The binder covered a small patch near the N-terminus of a bacterial 4a-hydroxytetrahydrobiopterin dehydratase: chiefly one exposed face of a helix and the loop that follows it. The helix begins with polar and acidic side chains and ends with small or hydrophobic ones. All structures and outcomes here were computed rather than measured, with each sequence change judged by how a model rated the interface.

The target sequence was: MKLTTEQIDQHLATLANGWKLNGHGHLYKEFTFDNFLDPLAFANKVAPIAEEMQHHPDLTISWGKFSVEIWTHDQNGITEKDFKLANQIEAI

The starting design, a 79-residue minibinder, was: SVIEIIEKAFKKQITISQNIRNLIRERRKKLREKKRQGKDGEEIQEIKRRIKNLKTFFITSWITFLIAVGTIIYIAIIA

Two binder helices met the target. From the first, I16 rested on the target's T14, I20 on A13, and L23 on L12 and A13, while N19 hydrogen-bonded to the backbone of A13 and L15 and R27 paired with D9. From the second, R49 formed a salt bridge with the target's E6, R50 and L54 met D9, and F57 lay over Q10, A13 and T14. Each variant was built on and compared with the baseline, the best design up to that point. All substitutions were in the binder.

The first variant changed N to E at position 19, R to A at 50, L to V at 54 and F to Y at 57, and was far less likely to bind, by the model. It could not be placed reliably on the target. The substitutions removed both N19's backbone-binding amide and R50's charge opposite the target's D9, but their effects could not be separated.

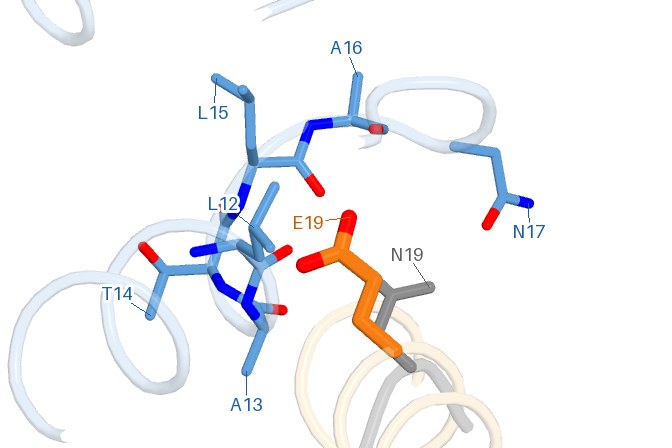
N to E at position 19, laid onto the baseline pose beside target residues L12 to N17, with the old side chain gray, the new one orange and the target blue. In every panel, a dashed line is a polar contact in that particular model; the text goes by what most predictions agree on, which may be fewer bonds.

I to T at position 16, in the first helix, was predicted to be helpful. Isoleucine had packed against the target's T14, whereas threonine settled against A13. A smaller, more polar side chain may suit the end of the target helix, though this shift alone hardly explained the gain. The variant became the baseline.

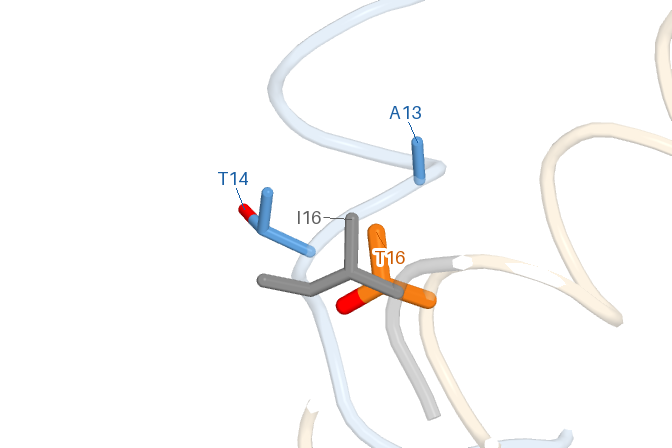
I to T at position 16, with the target's A13 and T14.

Combining Q to E at position 18, R to M at 27, R to N at 49 and R to F at 50 was predicted to be very harmful. No dependable pose emerged. Q18 and R49 had no stable target contact in this baseline, so the likelier cause was losing both arginines that paired with the target's D9.

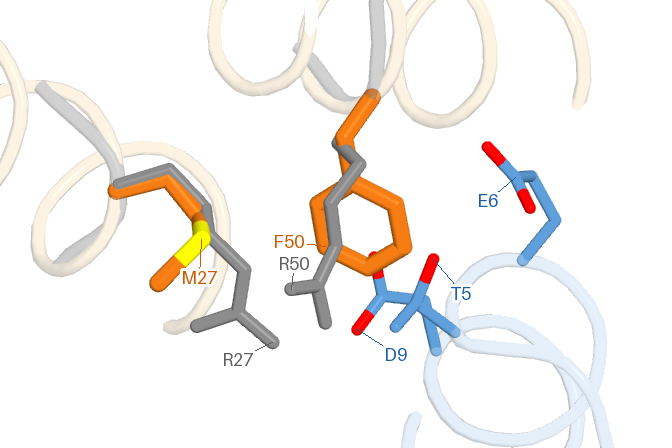
R to F at position 50 and R to M at 27, overlaid on the baseline pose near the target's T5, E6 and D9.

With T to S at position 15, T to F at 16, R to T at 27 and R to N at 50, binding became much less likely, by the model. The binder's placement was again uncertain. The target's D9 lost the same two charged partners, and a bulky ring replaced the threonine beside its A13; either could have mattered.

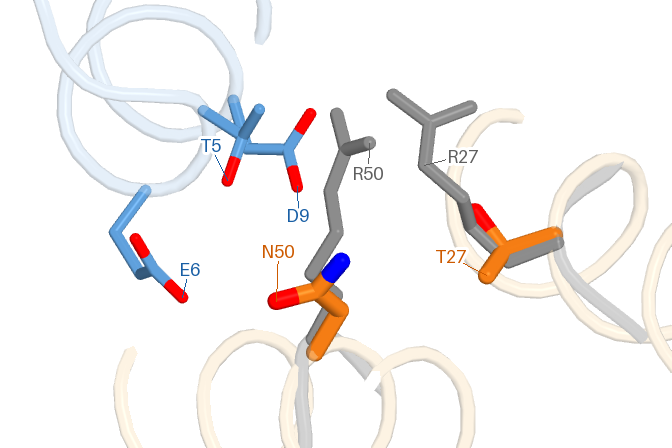
R to N at position 50 and R to T at 27, on the baseline pose with the target's T5, E6 and D9.

T to Y at position 15 together with N to M at 19 was predicted to be strongly harmful, leaving no credible complex. T15 had only grazed the target, but N19 had bonded to its backbone at A13 and L15. Methionine cannot replace an amide's hydrogen bonds, a plausible cause, although the tyrosine might also have crowded the loop.

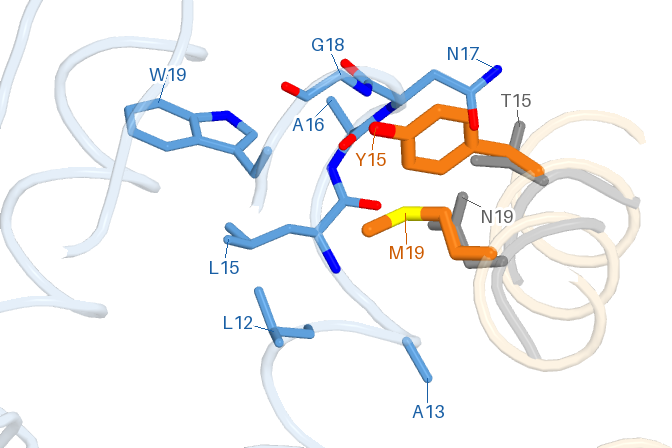
N to M at position 19 and T to Y at 15, superposed on the baseline near the target's L12, A13 and L15 to W19.

The next variant carried Q to A at position 18, L to R at 23, R to T at 50 and F to V at 57, and the model rated it far less likely to bind. Its pose was unresolved. It put a charge where leucine had covered the target's hydrophobic L12 and A13, while also giving up R50's salt bridge and F57's ring.

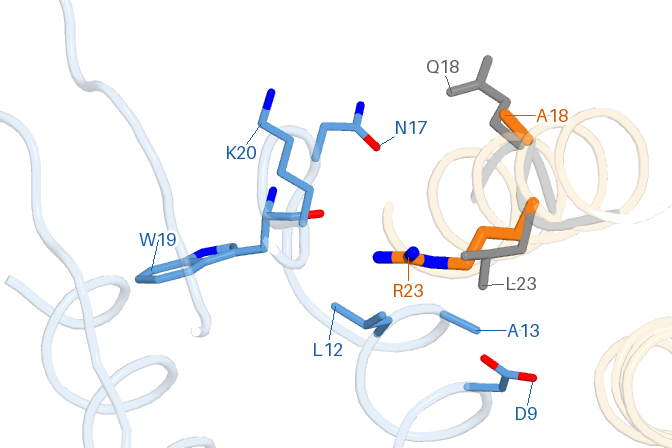
L to R at position 23 and Q to A at 18, on the baseline pose with the target's D9, L12, A13 and N17.

K to E at position 12 was predicted to be very harmful on its own. In the baseline, this first-helix lysine donated a hydrogen bond to the backbone of the target's T14; with glutamate, no reliable pose remained. Backbone carbonyls at the end of a helix carry partial negative charge, which should welcome lysine and repel glutamate.

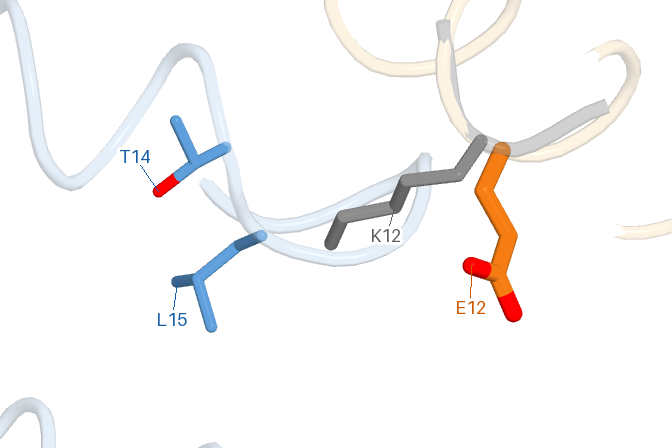
K to E at position 12, laid onto the baseline pose by the target's T14 and L15.

L to M at position 23 with Q to E at 37 made the design more likely to bind, by the model. Methionine kept leucine's contacts with the target's L12 and A13 and also reached D9, although the binder's L54 stopped packing on D9 and its E46 lost a hydrogen bond to T5. Position 37 stayed clear of the target, so the longer, flexible methionine was the likelier contributor, though it was not tested alone. Both substitutions entered the baseline.

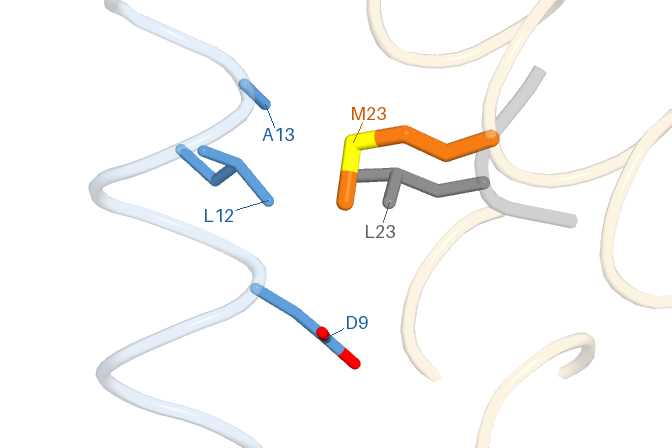
L to M at position 23, with the target's D9, L12 and A13.

M to Y at position 23 plus F to I at 57 was predicted to be severely harmful, and the model found no convincing arrangement. Both original residues had touched the target's A13. A rigid tyrosine may have fitted poorly where methionine could bend, while isoleucine offered less surface than phenylalanine.

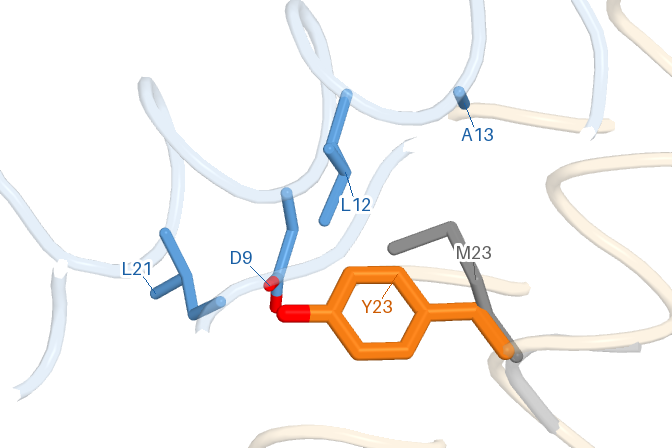
M to Y at position 23, overlaid on the baseline pose with the target's D9, L12, A13 and L21.

Changing T to I at position 16, R to L at 50, N to Y at 53 and F to L at 57 left the design much less likely to bind, by the model. No trustworthy pose survived. Hydrophobic side chains replaced R50 and N53 opposite the target's acidic D9 and E6, probably a poor match, but the other two substitutions also altered contacting residues.

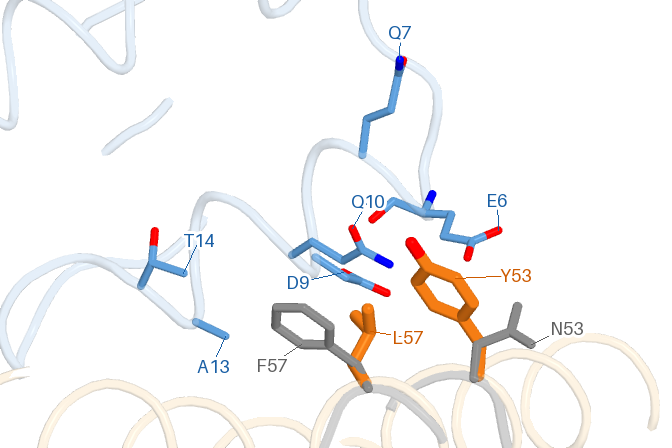
F to L at position 57 and N to Y at 53, on the baseline pose near the target's E6, D9, Q10, A13 and T14.

T to I at position 16 paired with R to N at 50 was predicted to be very harmful. Here a pose persisted. Threonine had by now been touching the target's A13 and T14, and isoleucine kept only T14. Asparagine reduced R50's salt bridge with D9 to a hydrogen bond and lost its packing on T5. The binder's L54 regained D9, but F57 slipped off T14. Undoing an earlier gain and neutralizing a charge pair probably both contributed.

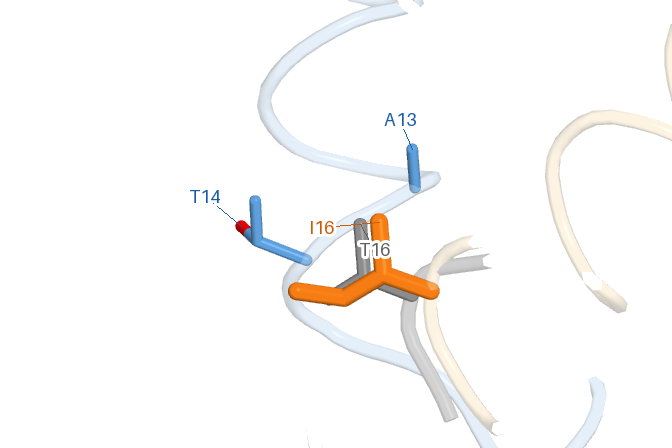
T to I at position 16, with the target's A13 and T14.

After I to F at position 20, the design was far less likely to bind, by the model. Isoleucine had rested on the target's A13, and the variant had no well-defined pose. Alanine lets a partner helix approach closely, so the larger ring may have propped the two surfaces apart.

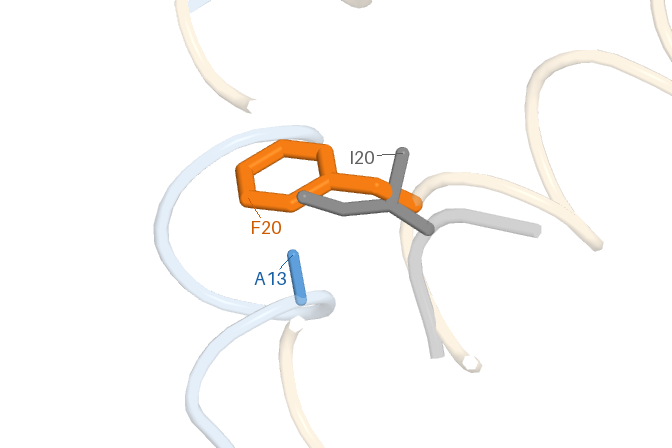
I to F at position 20, beside the target's A13.

K to Q at position 12 with L to R at 54 was predicted to be strongly harmful, with no secure placement. Glutamine lacks the charge and reach that lysine brought to the target's T14 backbone. L54 had only brushed D9, and an arginine near that acid, whatever its own effect, did not rescue the variant.

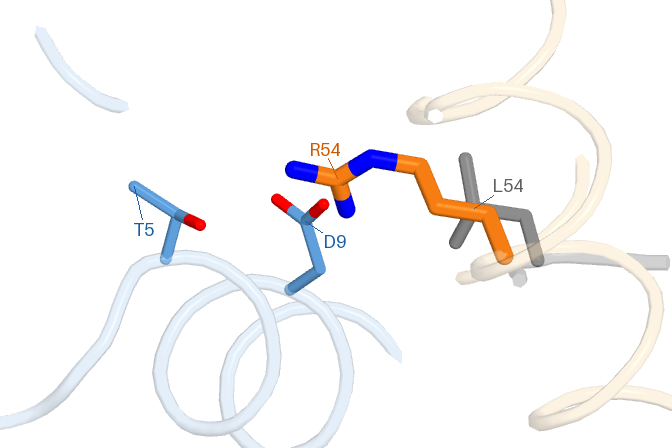
L to R at position 54, superposed on the baseline near the target's T5 and D9.

K to R at position 12 and M to S at 23 together made binding far less likely, by the model. The pose could not be established. Serine is too short to span the target's D9, L12 and A13 as methionine had, which may have been enough; whether arginine could stand in for lysine remained open.

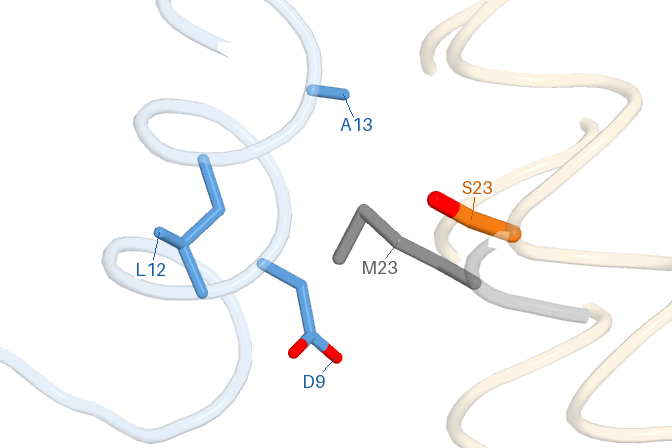
M to S at position 23, with the target's D9, L12 and A13.

A variant with K to N at position 12, T to E at 16, N to R at 19 and R to I at 50 was predicted to be extremely harmful and gave no reliable complex. It replaced both residues that hydrogen-bonded to the target backbone from A13 to L15, set an acid between them and removed the salt bridge to D9. No single cause could be assigned.

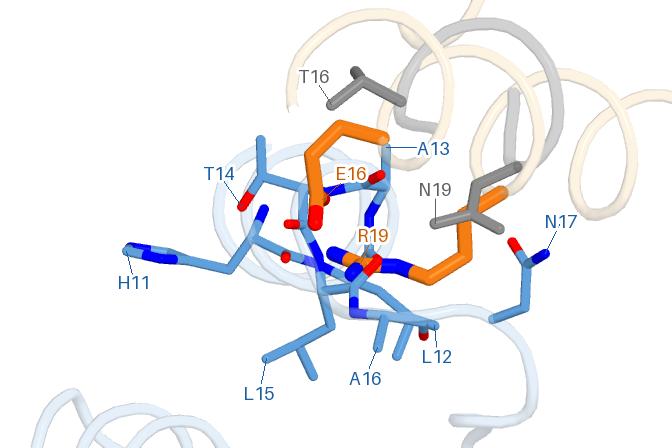
N to R at position 19 and T to E at 16, on the baseline pose beside target residues H11 to N17.

F to I at position 57, this time alone, was predicted to be harmful. Phenylalanine had stretched from the second helix across the target's Q10, A13 and T14, whereas isoleucine touched D9 and Q10. New contacts from the binder's N19 to the target's N17, and from L54 to D9, apparently could not make up for the lost coverage.

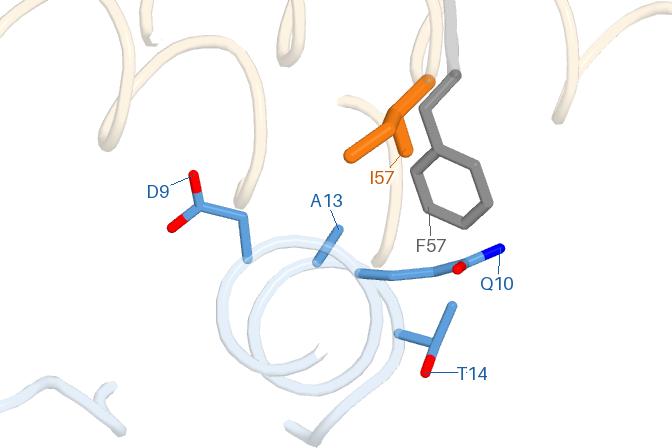
F to I at position 57, with the target's D9, Q10, A13 and T14.

F to W at position 57 was much less likely to bind, by the model, which could no longer settle on a pose. Tryptophan kept the aromatic character, but its double ring was presumably too large for the space over the target's Q10, A13 and T14.

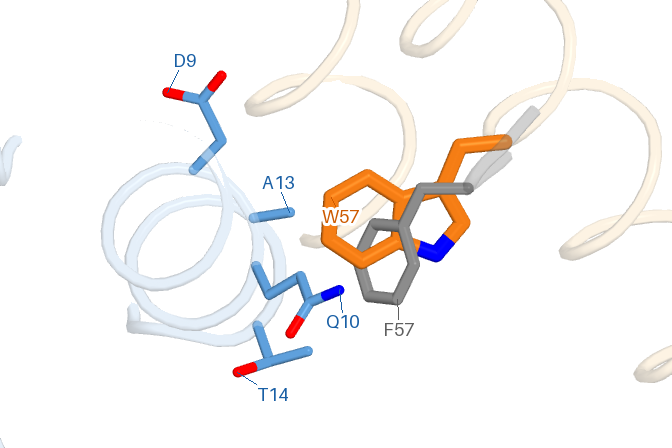
F to W at position 57, with the target's D9, Q10, A13 and T14.

F to L at position 57 was predicted to be harmful. Leucine retained only the target's Q10, and the binder's T16 lost touch with T14, although N19 gained a hydrogen bond to N17 and L54 packed on D9. Like isoleucine, leucine seemed too short to reach the end of the target helix.

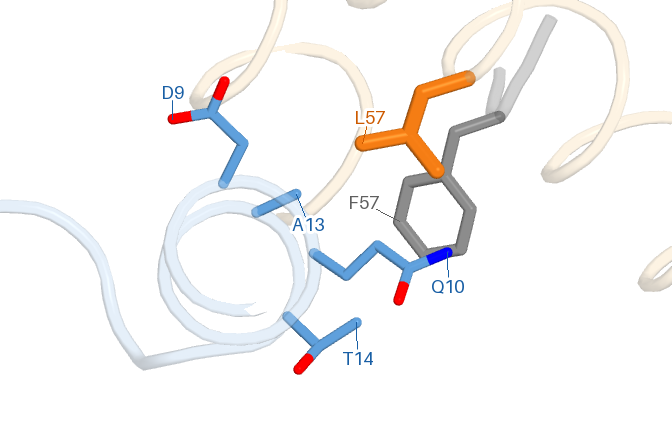
F to L at position 57, with the target's D9, Q10, A13 and T14.

F to Y at position 10, R to Y at 27, E to Q at 37 and I to P at 59 yielded a design more likely to bind, by the model. R27 had by then drifted to a glancing contact with the target's D9, and tyrosine both packed against that residue and hydrogen-bonded to it. The binder's N53 gained hydrogen bonds to the target's E6 backbone and Q10, and L54 packed on D9, while I20 left A13. Only position 27 of the four touched the target, making it the natural explanation, but the others could have acted through the binder's shape. All four were kept.

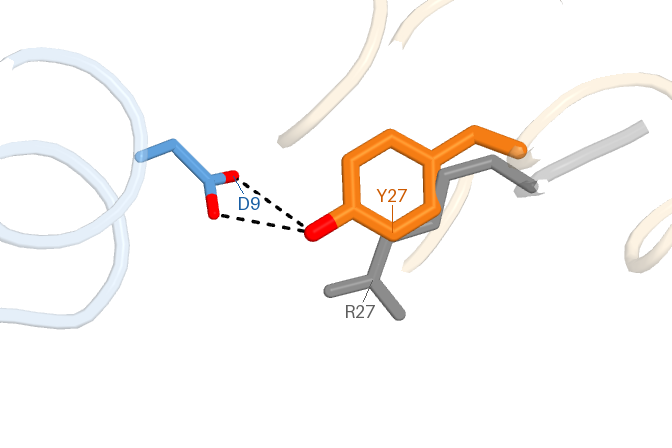
R to Y at position 27, with the target's D9.

That variant was the best overall, with a confidently modelled interface, and was far more likely to bind than the starting design, by the model. It differed from the start by Y10, T16, M23, Y27 and P59, position 37 having returned to Q.

Its sequence was: SVIEIIEKAYKKQITTSQNIRNMIREYRKKLREKKRQGKDGEEIQEIKRRIKNLKTFFPTSWITFLIAVGTIIYIAIIA

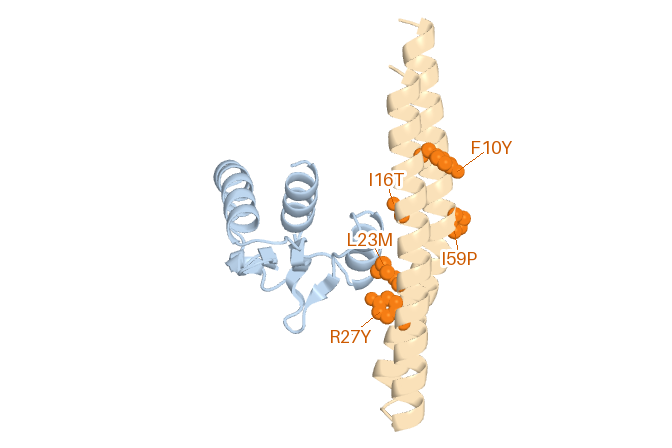
The final complex, with the target pale blue, the binder pale orange and the side chains that differ from the start as orange spheres.

The predictions favored a binder that answered each part of the target helix in kind. At the acidic end, the target's D9 was met by a positive R50, a hydrogen-bonding Y27 and packing from L54, while R49 and N53 engaged E6. Every variant that replaced R50 fared much worse, though always with other substitutions. In the middle, the model preferred a flexible hydrophobic M23 over the target's L12 and A13, and F57 over Q10 and T14, where isoleucine and leucine seemed too small and tryptophan too large. At the helix's far end, it favored a small T16, with the donors K12 and N19 bonding to exposed target backbone. The clearest things to avoid, by these predictions, were an acid at position 12, a bulky ring at 20 and trading away the phenylalanine at 57; stripping the polar partners from the target's D9 or its backbone also looked risky.